Q: How does a small helical protein grip a surface that mixes positively charged arginines with nonpolar patches and exposed backbone? That is the problem posed by the tRNA/rRNA methyltransferase SpoU type domain-containing protein from the Parcubacteria group.

The target sequence: MLPGIKTGTPLICMSDIVVILHNIRSAHNVGSMFRTADAAGVRKIYLAGITPAPVDRLGRVREPFAKVALGAEGYVEWEKVCAAGPLLAALKRDHYKIFAVEQAKRAVPYYAASLGRRRGRAALVLGNEVRGLPAPVLRRADRILEIPMYGRKESLNVAVAFGIVLYHLRCAGIVHGTRAQKRS

The starting 67-residue minibinder: MKKIDKTFKKLKKAASKAISDLQELVMDLGDDEDDQDEIMDEIEEFAEGVFEGIQSLKDELKKLAKQ

A: Each candidate probes that by mutating the reference, the best binder so far. All structures and binding changes here are computed predictions, not experimental observations.

Q: In the binder's second helix, Glu33 rests against target Arg25, while Glu48 touches Pro86 and forms a salt bridge with Arg140. Does E33L + E48R reduce predicted affinity?

A: Yes, it reduces it, and no reliable bound arrangement emerges. Arg48 may repel target Arg140, but either mutation could be responsible.

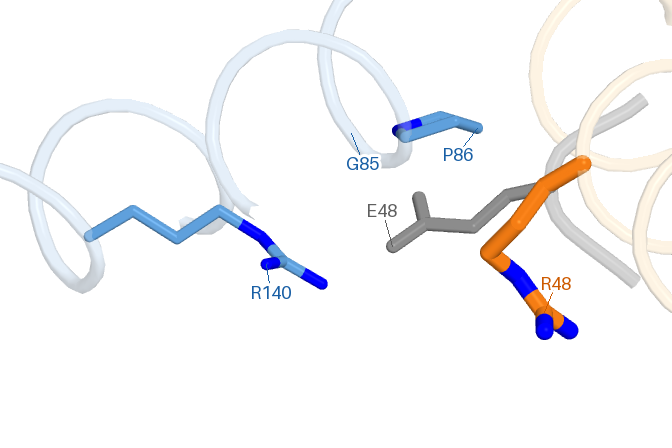
E48R near target Pro86 and Arg140, with the old side chain gray, the new one orange and target residues blue. Each close-up shows one of several predicted models, with close polar atoms joined by dashes; only those that persist from model to model count as bonds in the text.

Q: In the first helix, Met27 lies against target Arg25 and Ile50, and Asp28 pairs with Arg57. Is M27Q + D28E an upgrade?

A: No, it's a predicted downgrade. The Ile50 contact and Arg57 bridge persist, but binder positions 27 and 33 both lose Arg25. Polar glutamine may suit nonpolar Ile50 poorly, though its effect isn't isolated.

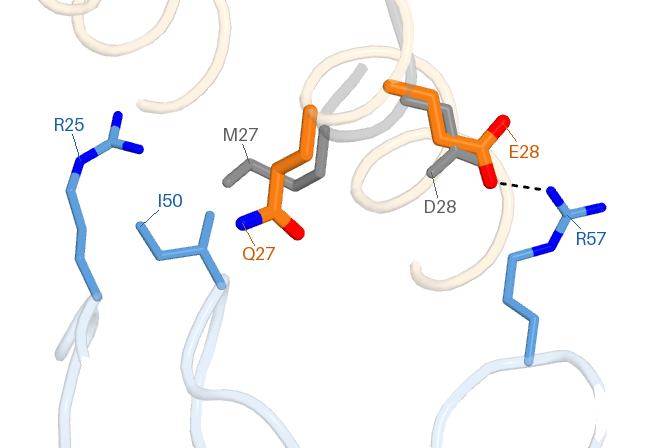
M27Q + D28E with target Arg25, Ile50 and Arg57.

Q: Ser20, in the first helix, grazes target Cys82. How would you describe the impact of S20T?

A: Negligible, the model suggests. Thr20 only brushes target Lys80 and Cys82, so its extra methyl group probably buries little surface.

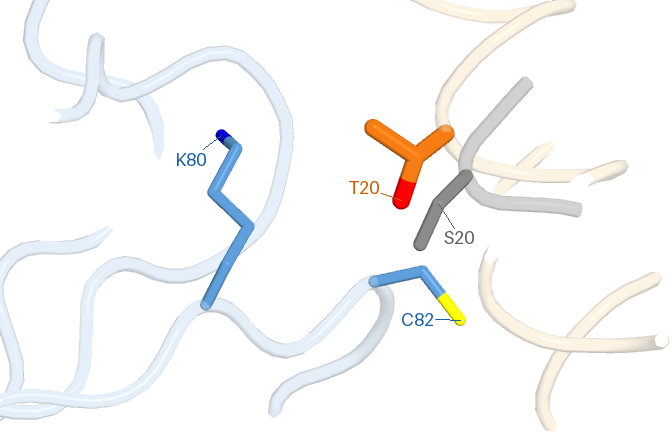
S20T beside target Lys80 and Cys82.

Q: In the second helix, Gln36 hydrogen-bonds to target Arg25, and Ala47 skims Cys82 and Ala83. Does Q36W + A47F reduce affinity?

A: Yes, predicted affinity falls sharply, and the binder can't be placed with confidence. Either aromatic side chain might crowd the interface.

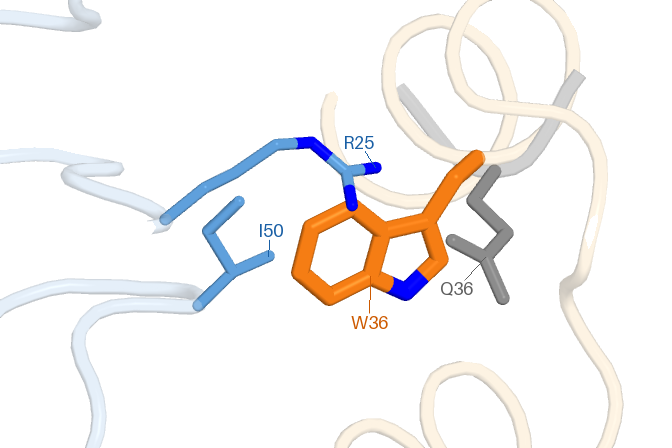
Q36W overlaid on the reference pose, near target Arg25 and Ile50.

Q: Lys12, in the first helix, has no lasting target contact, while Glu48 meets target Pro86 and Arg140. Is K12E + E48Y an upgrade?

A: Yes, a large predicted upgrade, and both mutations enter the reference. Glu12 has no steady partner, while Tyr48 lies against target Gly85 and Arg140. Binder Asp34 and Glu38 pick up target Arg131, and Asp37 bonds to Asn128, although Gln23 loses its packing against Cys82. The ring may seat the helix better, but Glu12 could also help through long-range attraction to the arginines.

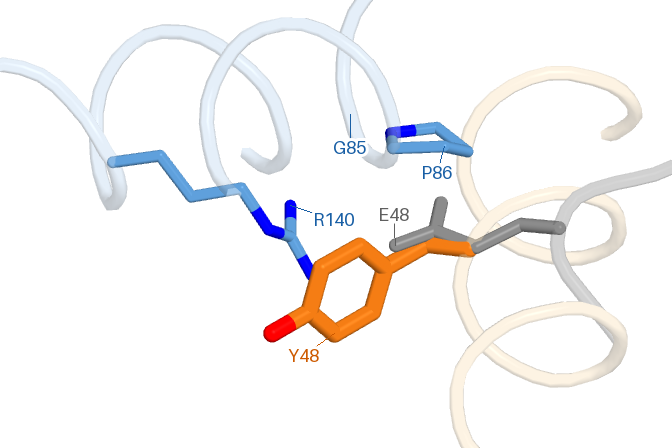
E48Y with target Gly85, Pro86 and Arg140.

Q: Binder Gln36 bonds to target Arg25, and Asp37 bridges to that arginine, bonds to Asn128 and touches Arg131. What impact does Q36V + D37Q have?

A: A strongly negative one is predicted, with no dependable complex. Valine's side chain cannot hydrogen-bond and glutamine lacks the charge, so together they probably unravel this polar network.

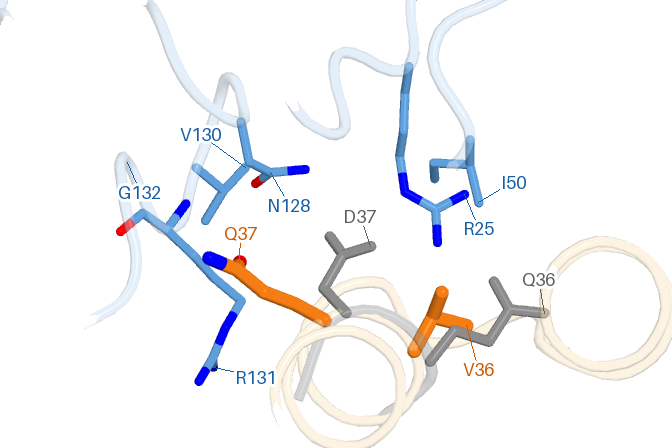
Q36V + D37Q overlaid on the reference pose, near target Arg25, Asn128 and Arg131.

Q: Binder Met27 contacts target Arg25 and Ile50, and Tyr48 contacts Gly85 and Arg140. Does M27L + Y48V reduce affinity?

A: No, it raises predicted affinity, and this becomes the reference. Leu27 keeps target Ile50, while Val48 only grazes its surroundings. Binder Gln23 gains Ile50 and Glu52 bridges to Arg140, though Asp34 loses its Arg131 bridge. Leucine may suit the nonpolar patch, and valine may give Glu52 access, but their shares can't be separated.

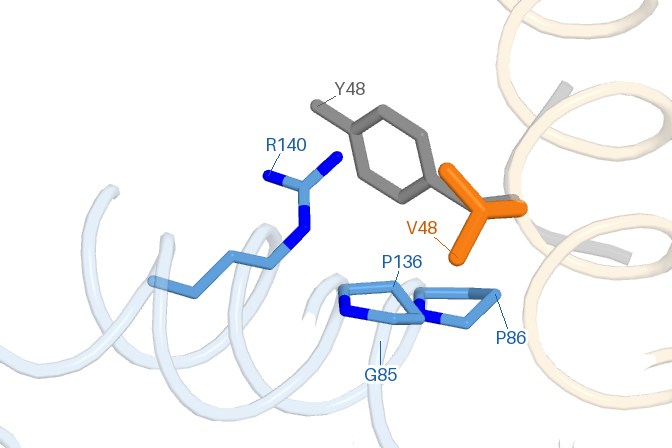
Y48V among target Gly85, Pro86, Pro136 and Arg140.

Q: Ser16, in the first helix, just reaches target Cys82, and Glu52, in the second, has that Arg140 bridge. Is S16Y + E52Q an upgrade?

A: No, it's a computed downgrade. Tyr16 bonds to the target backbone at Lys80 and Val81 and leans on Val81 and Cys82, but Gln52 hardly meets Arg140. The lost salt bridge may outweigh those gains.

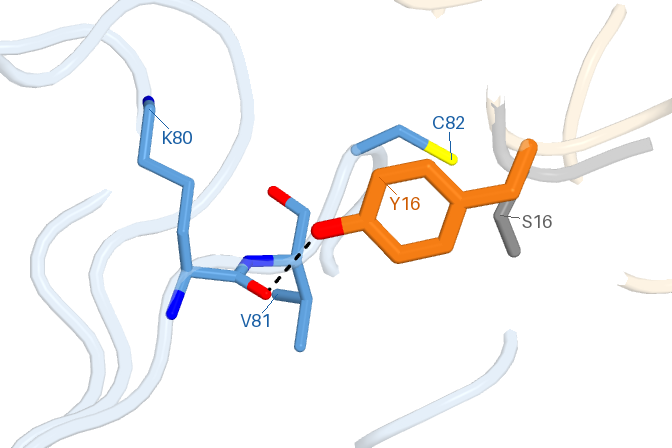
S16Y with target Lys80, Val81 and Cys82.

Q: Glu44, midway along the second helix, hydrogen-bonds to target His22 and the backbone of Ala84 and Gly85. Binder Phe51 covers Cys82 and Pro86. How does E44Q + F51Y affect binding?

A: Very negatively, by prediction. Tyr51 keeps both contacts, but of those hydrogen bonds Gln44 retains only Ala84's, and binder Glu45 loses its bridge to target Arg139. The pocket probably prefers a carboxylate, though this pair doesn't isolate that.

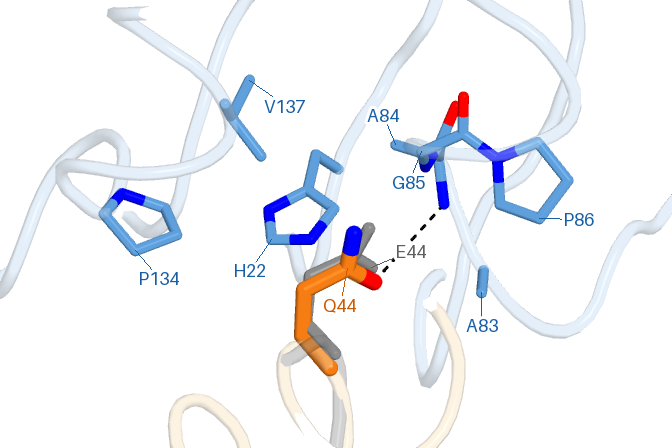
E44Q with target His22, Ala84 and Gly85.

Q: With binder Glu44 in that pocket and Glu52 paired with target Arg140, does E44R + E52Q reduce affinity?

A: Yes, the expected drop is large, and no trustworthy placement results. Arginine is probably too long and oppositely charged for the pocket, while glutamine cannot form a salt bridge.

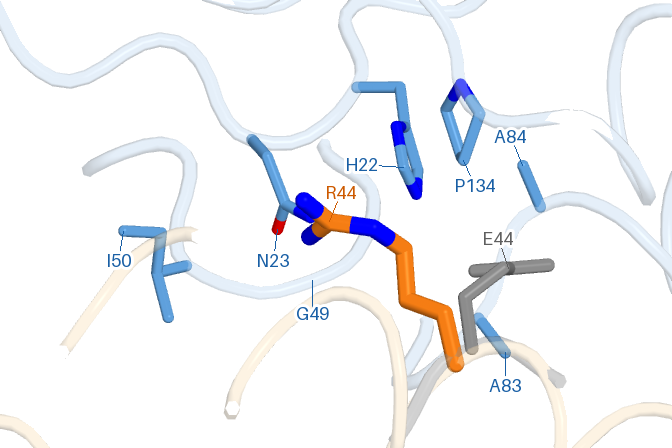
E44R overlaid on the reference pose, near target His22, Ile50 and Ala84.

Q: Binder Asp28 has no steady partner in the current reference. Is D28E alone an upgrade?

A: No, it's a predicted sideways move. Glu28 also lacks a steady partner, so the extra length presumably changes little.

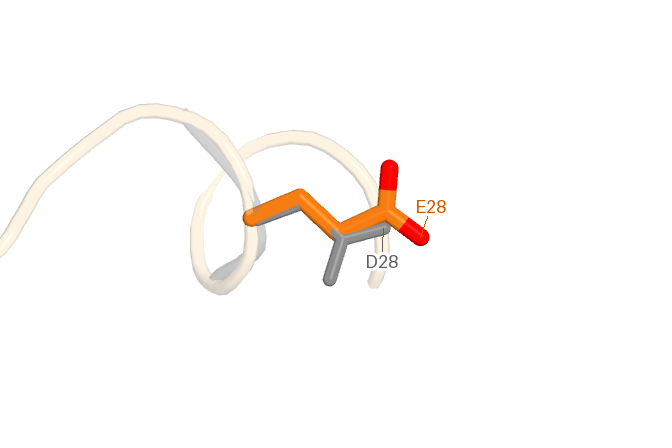
D28E, with no target residue close enough to draw.

Q: Glu38, in the second helix, rests on target Arg131. What is the impact of E38H?

A: Most likely negligible, according to the model. His38 only skims Arg131, suggesting that this contact contributes little.

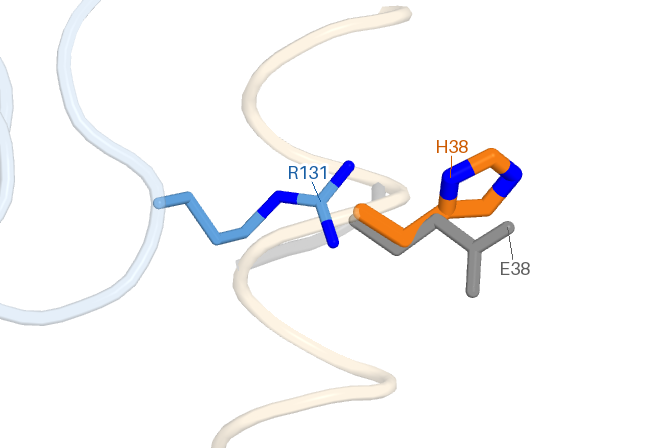
E38H beside target Arg131.

Q: Binder Glu33 now forms a salt bridge with target Arg25, and Gln36 hydrogen-bonds to it. Does E33L + Q36E reduce affinity?

A: Yes, it lowers computed affinity. Leu33 still touches Arg25, and Glu36 takes over the bridge. A relocated charge apparently can't replace the original pair of polar partners.

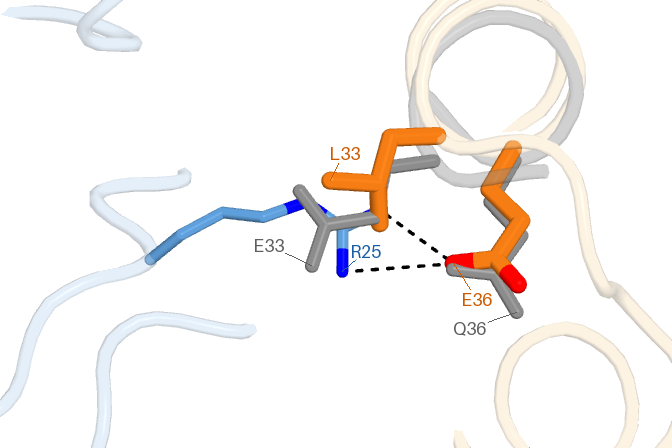
E33L + Q36E around target Arg25.

Q: Asp41, in the second helix, bridges to target Arg131 and touches Pro134. Is D41Y an upgrade?

A: No, it's a modelled downgrade. Tyr41 bonds to the target backbone at Arg131 and Gly132 and lies against Arg131, Leu133 and Pro134. The charge pair seems worth more than these added contacts.

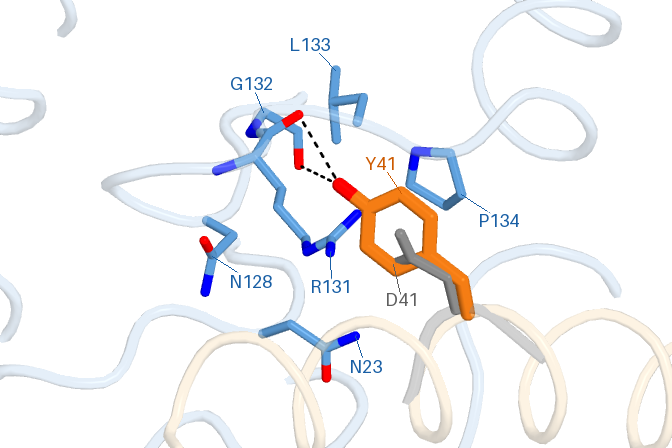
D41Y with target Arg131, Gly132, Leu133 and Pro134.

Q: Binder Ser20 grazes target Cys82, and Val48 lightly meets Gly85, Pro86, Pro136 and Arg140. How would you describe the impact of S20T + V48D?

A: Strongly negative, in the prediction. Thr20 still grazes Cys82, while Asp48 bonds to Gly85's backbone and bridges to Arg140. However, binder Gln23, Asp37 and Asp41 lose target Ile50, Asn128 and Pro134, respectively. S20T is neutral on the starting design, so suspicion falls on Asp48, which may shift the helix or be costly to strip of water.

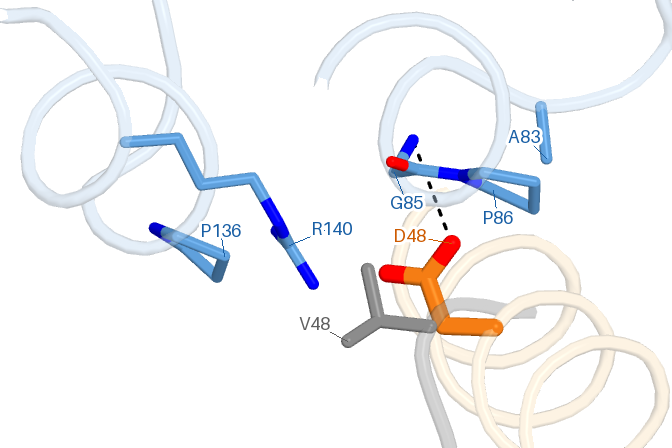
V48D with target Gly85, Pro86 and Arg140.

Q: Starting from those same light contacts, does S20V + V48L reduce affinity?

A: Yes, predicted affinity drops steeply. Val20 brushes target Cys82 and Leu48 sits against Gly85, which doesn't explain the loss. Bulk alone is unconvincing, since tyrosine is accommodated at 48.

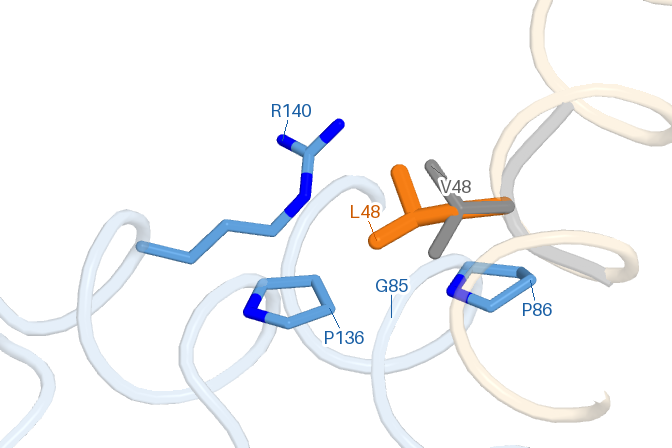
V48L among target Gly85, Pro86, Pro136 and Arg140.

Q: Binder Glu44 bonds to target His22, Ala84 and Gly85. Is E44Q by itself an upgrade?

A: No, it's a large predicted downgrade. Gln44 touches His22 and Ala83 and keeps the Ala84 bond, but the His22 and Gly85 bonds disappear, as does binder Glu45's bridge to target Arg139. With size nearly unchanged, the carboxylate's charge and two accepting oxygens are the likely key.

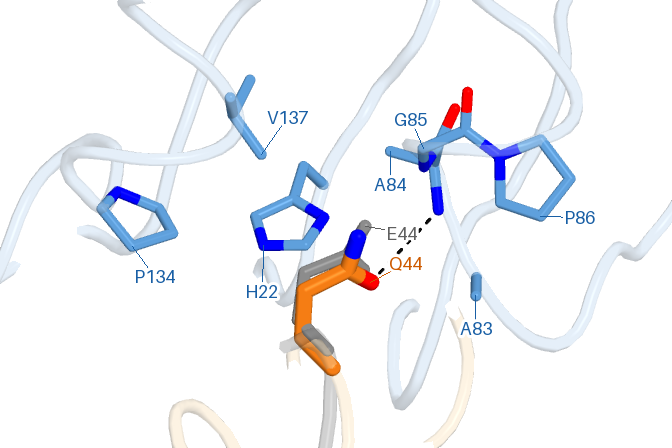
E44Q with target His22, Ala83, Ala84 and Gly85.

Q: Binder Glu52 pairs with target Arg140. What impact does E52D have?

A: A positive one is predicted, making this the reference. Asp52 keeps the bridge, and binder Glu44 gains contact with target Pro134. The shorter acid may let the helix settle more snugly.

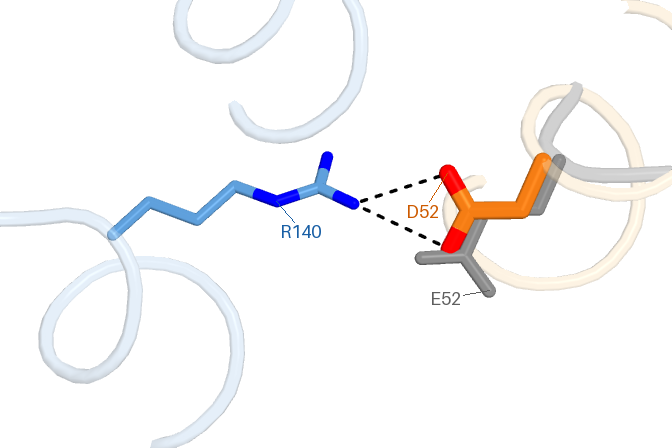
E52D beside target Arg140.

Q: Which design comes out best overall?

A: The one carrying K12E + M27L + E48V + E52D. It is predicted to bind far better than the start, with a confidently modelled interface.

Its sequence: MKKIDKTFKKLEKAASKAISDLQELVLDLGDDEDDQDEIMDEIEEFAVGVFDGIQSLKDELKKLAKQ

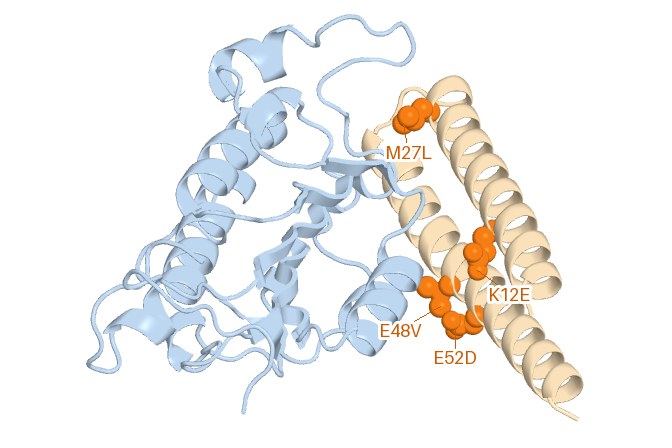
The final complex, with the target pale blue, the binder pale orange and side chains that differ from the start as orange spheres.

Q: What does this target want from a binder?

A: The predictions favor well-placed acids along the second helix. Binder Glu44 anchors at target His22 and the Ala84 and Gly85 backbone. Binder Glu33 and Asp37, helped by neutral Gln36, hold target Arg25, while Asp41, Glu45 and Asp52 pair with target Arg131, Arg139 and Arg140, respectively. At 52, the shorter acid is preferred.

They also favor nonpolar cover: binder Leu27 and Met40 on target Ile50, Ile19 and Phe51 on target Cys82, and a compact valine at 48. They disfavor neutralizing Glu44 or trading salt bridges for aromatic contacts. Candidates with tryptophan or valine at 36, or arginine, aspartate or leucine at 48, also fare poorly, though each carries a second mutation.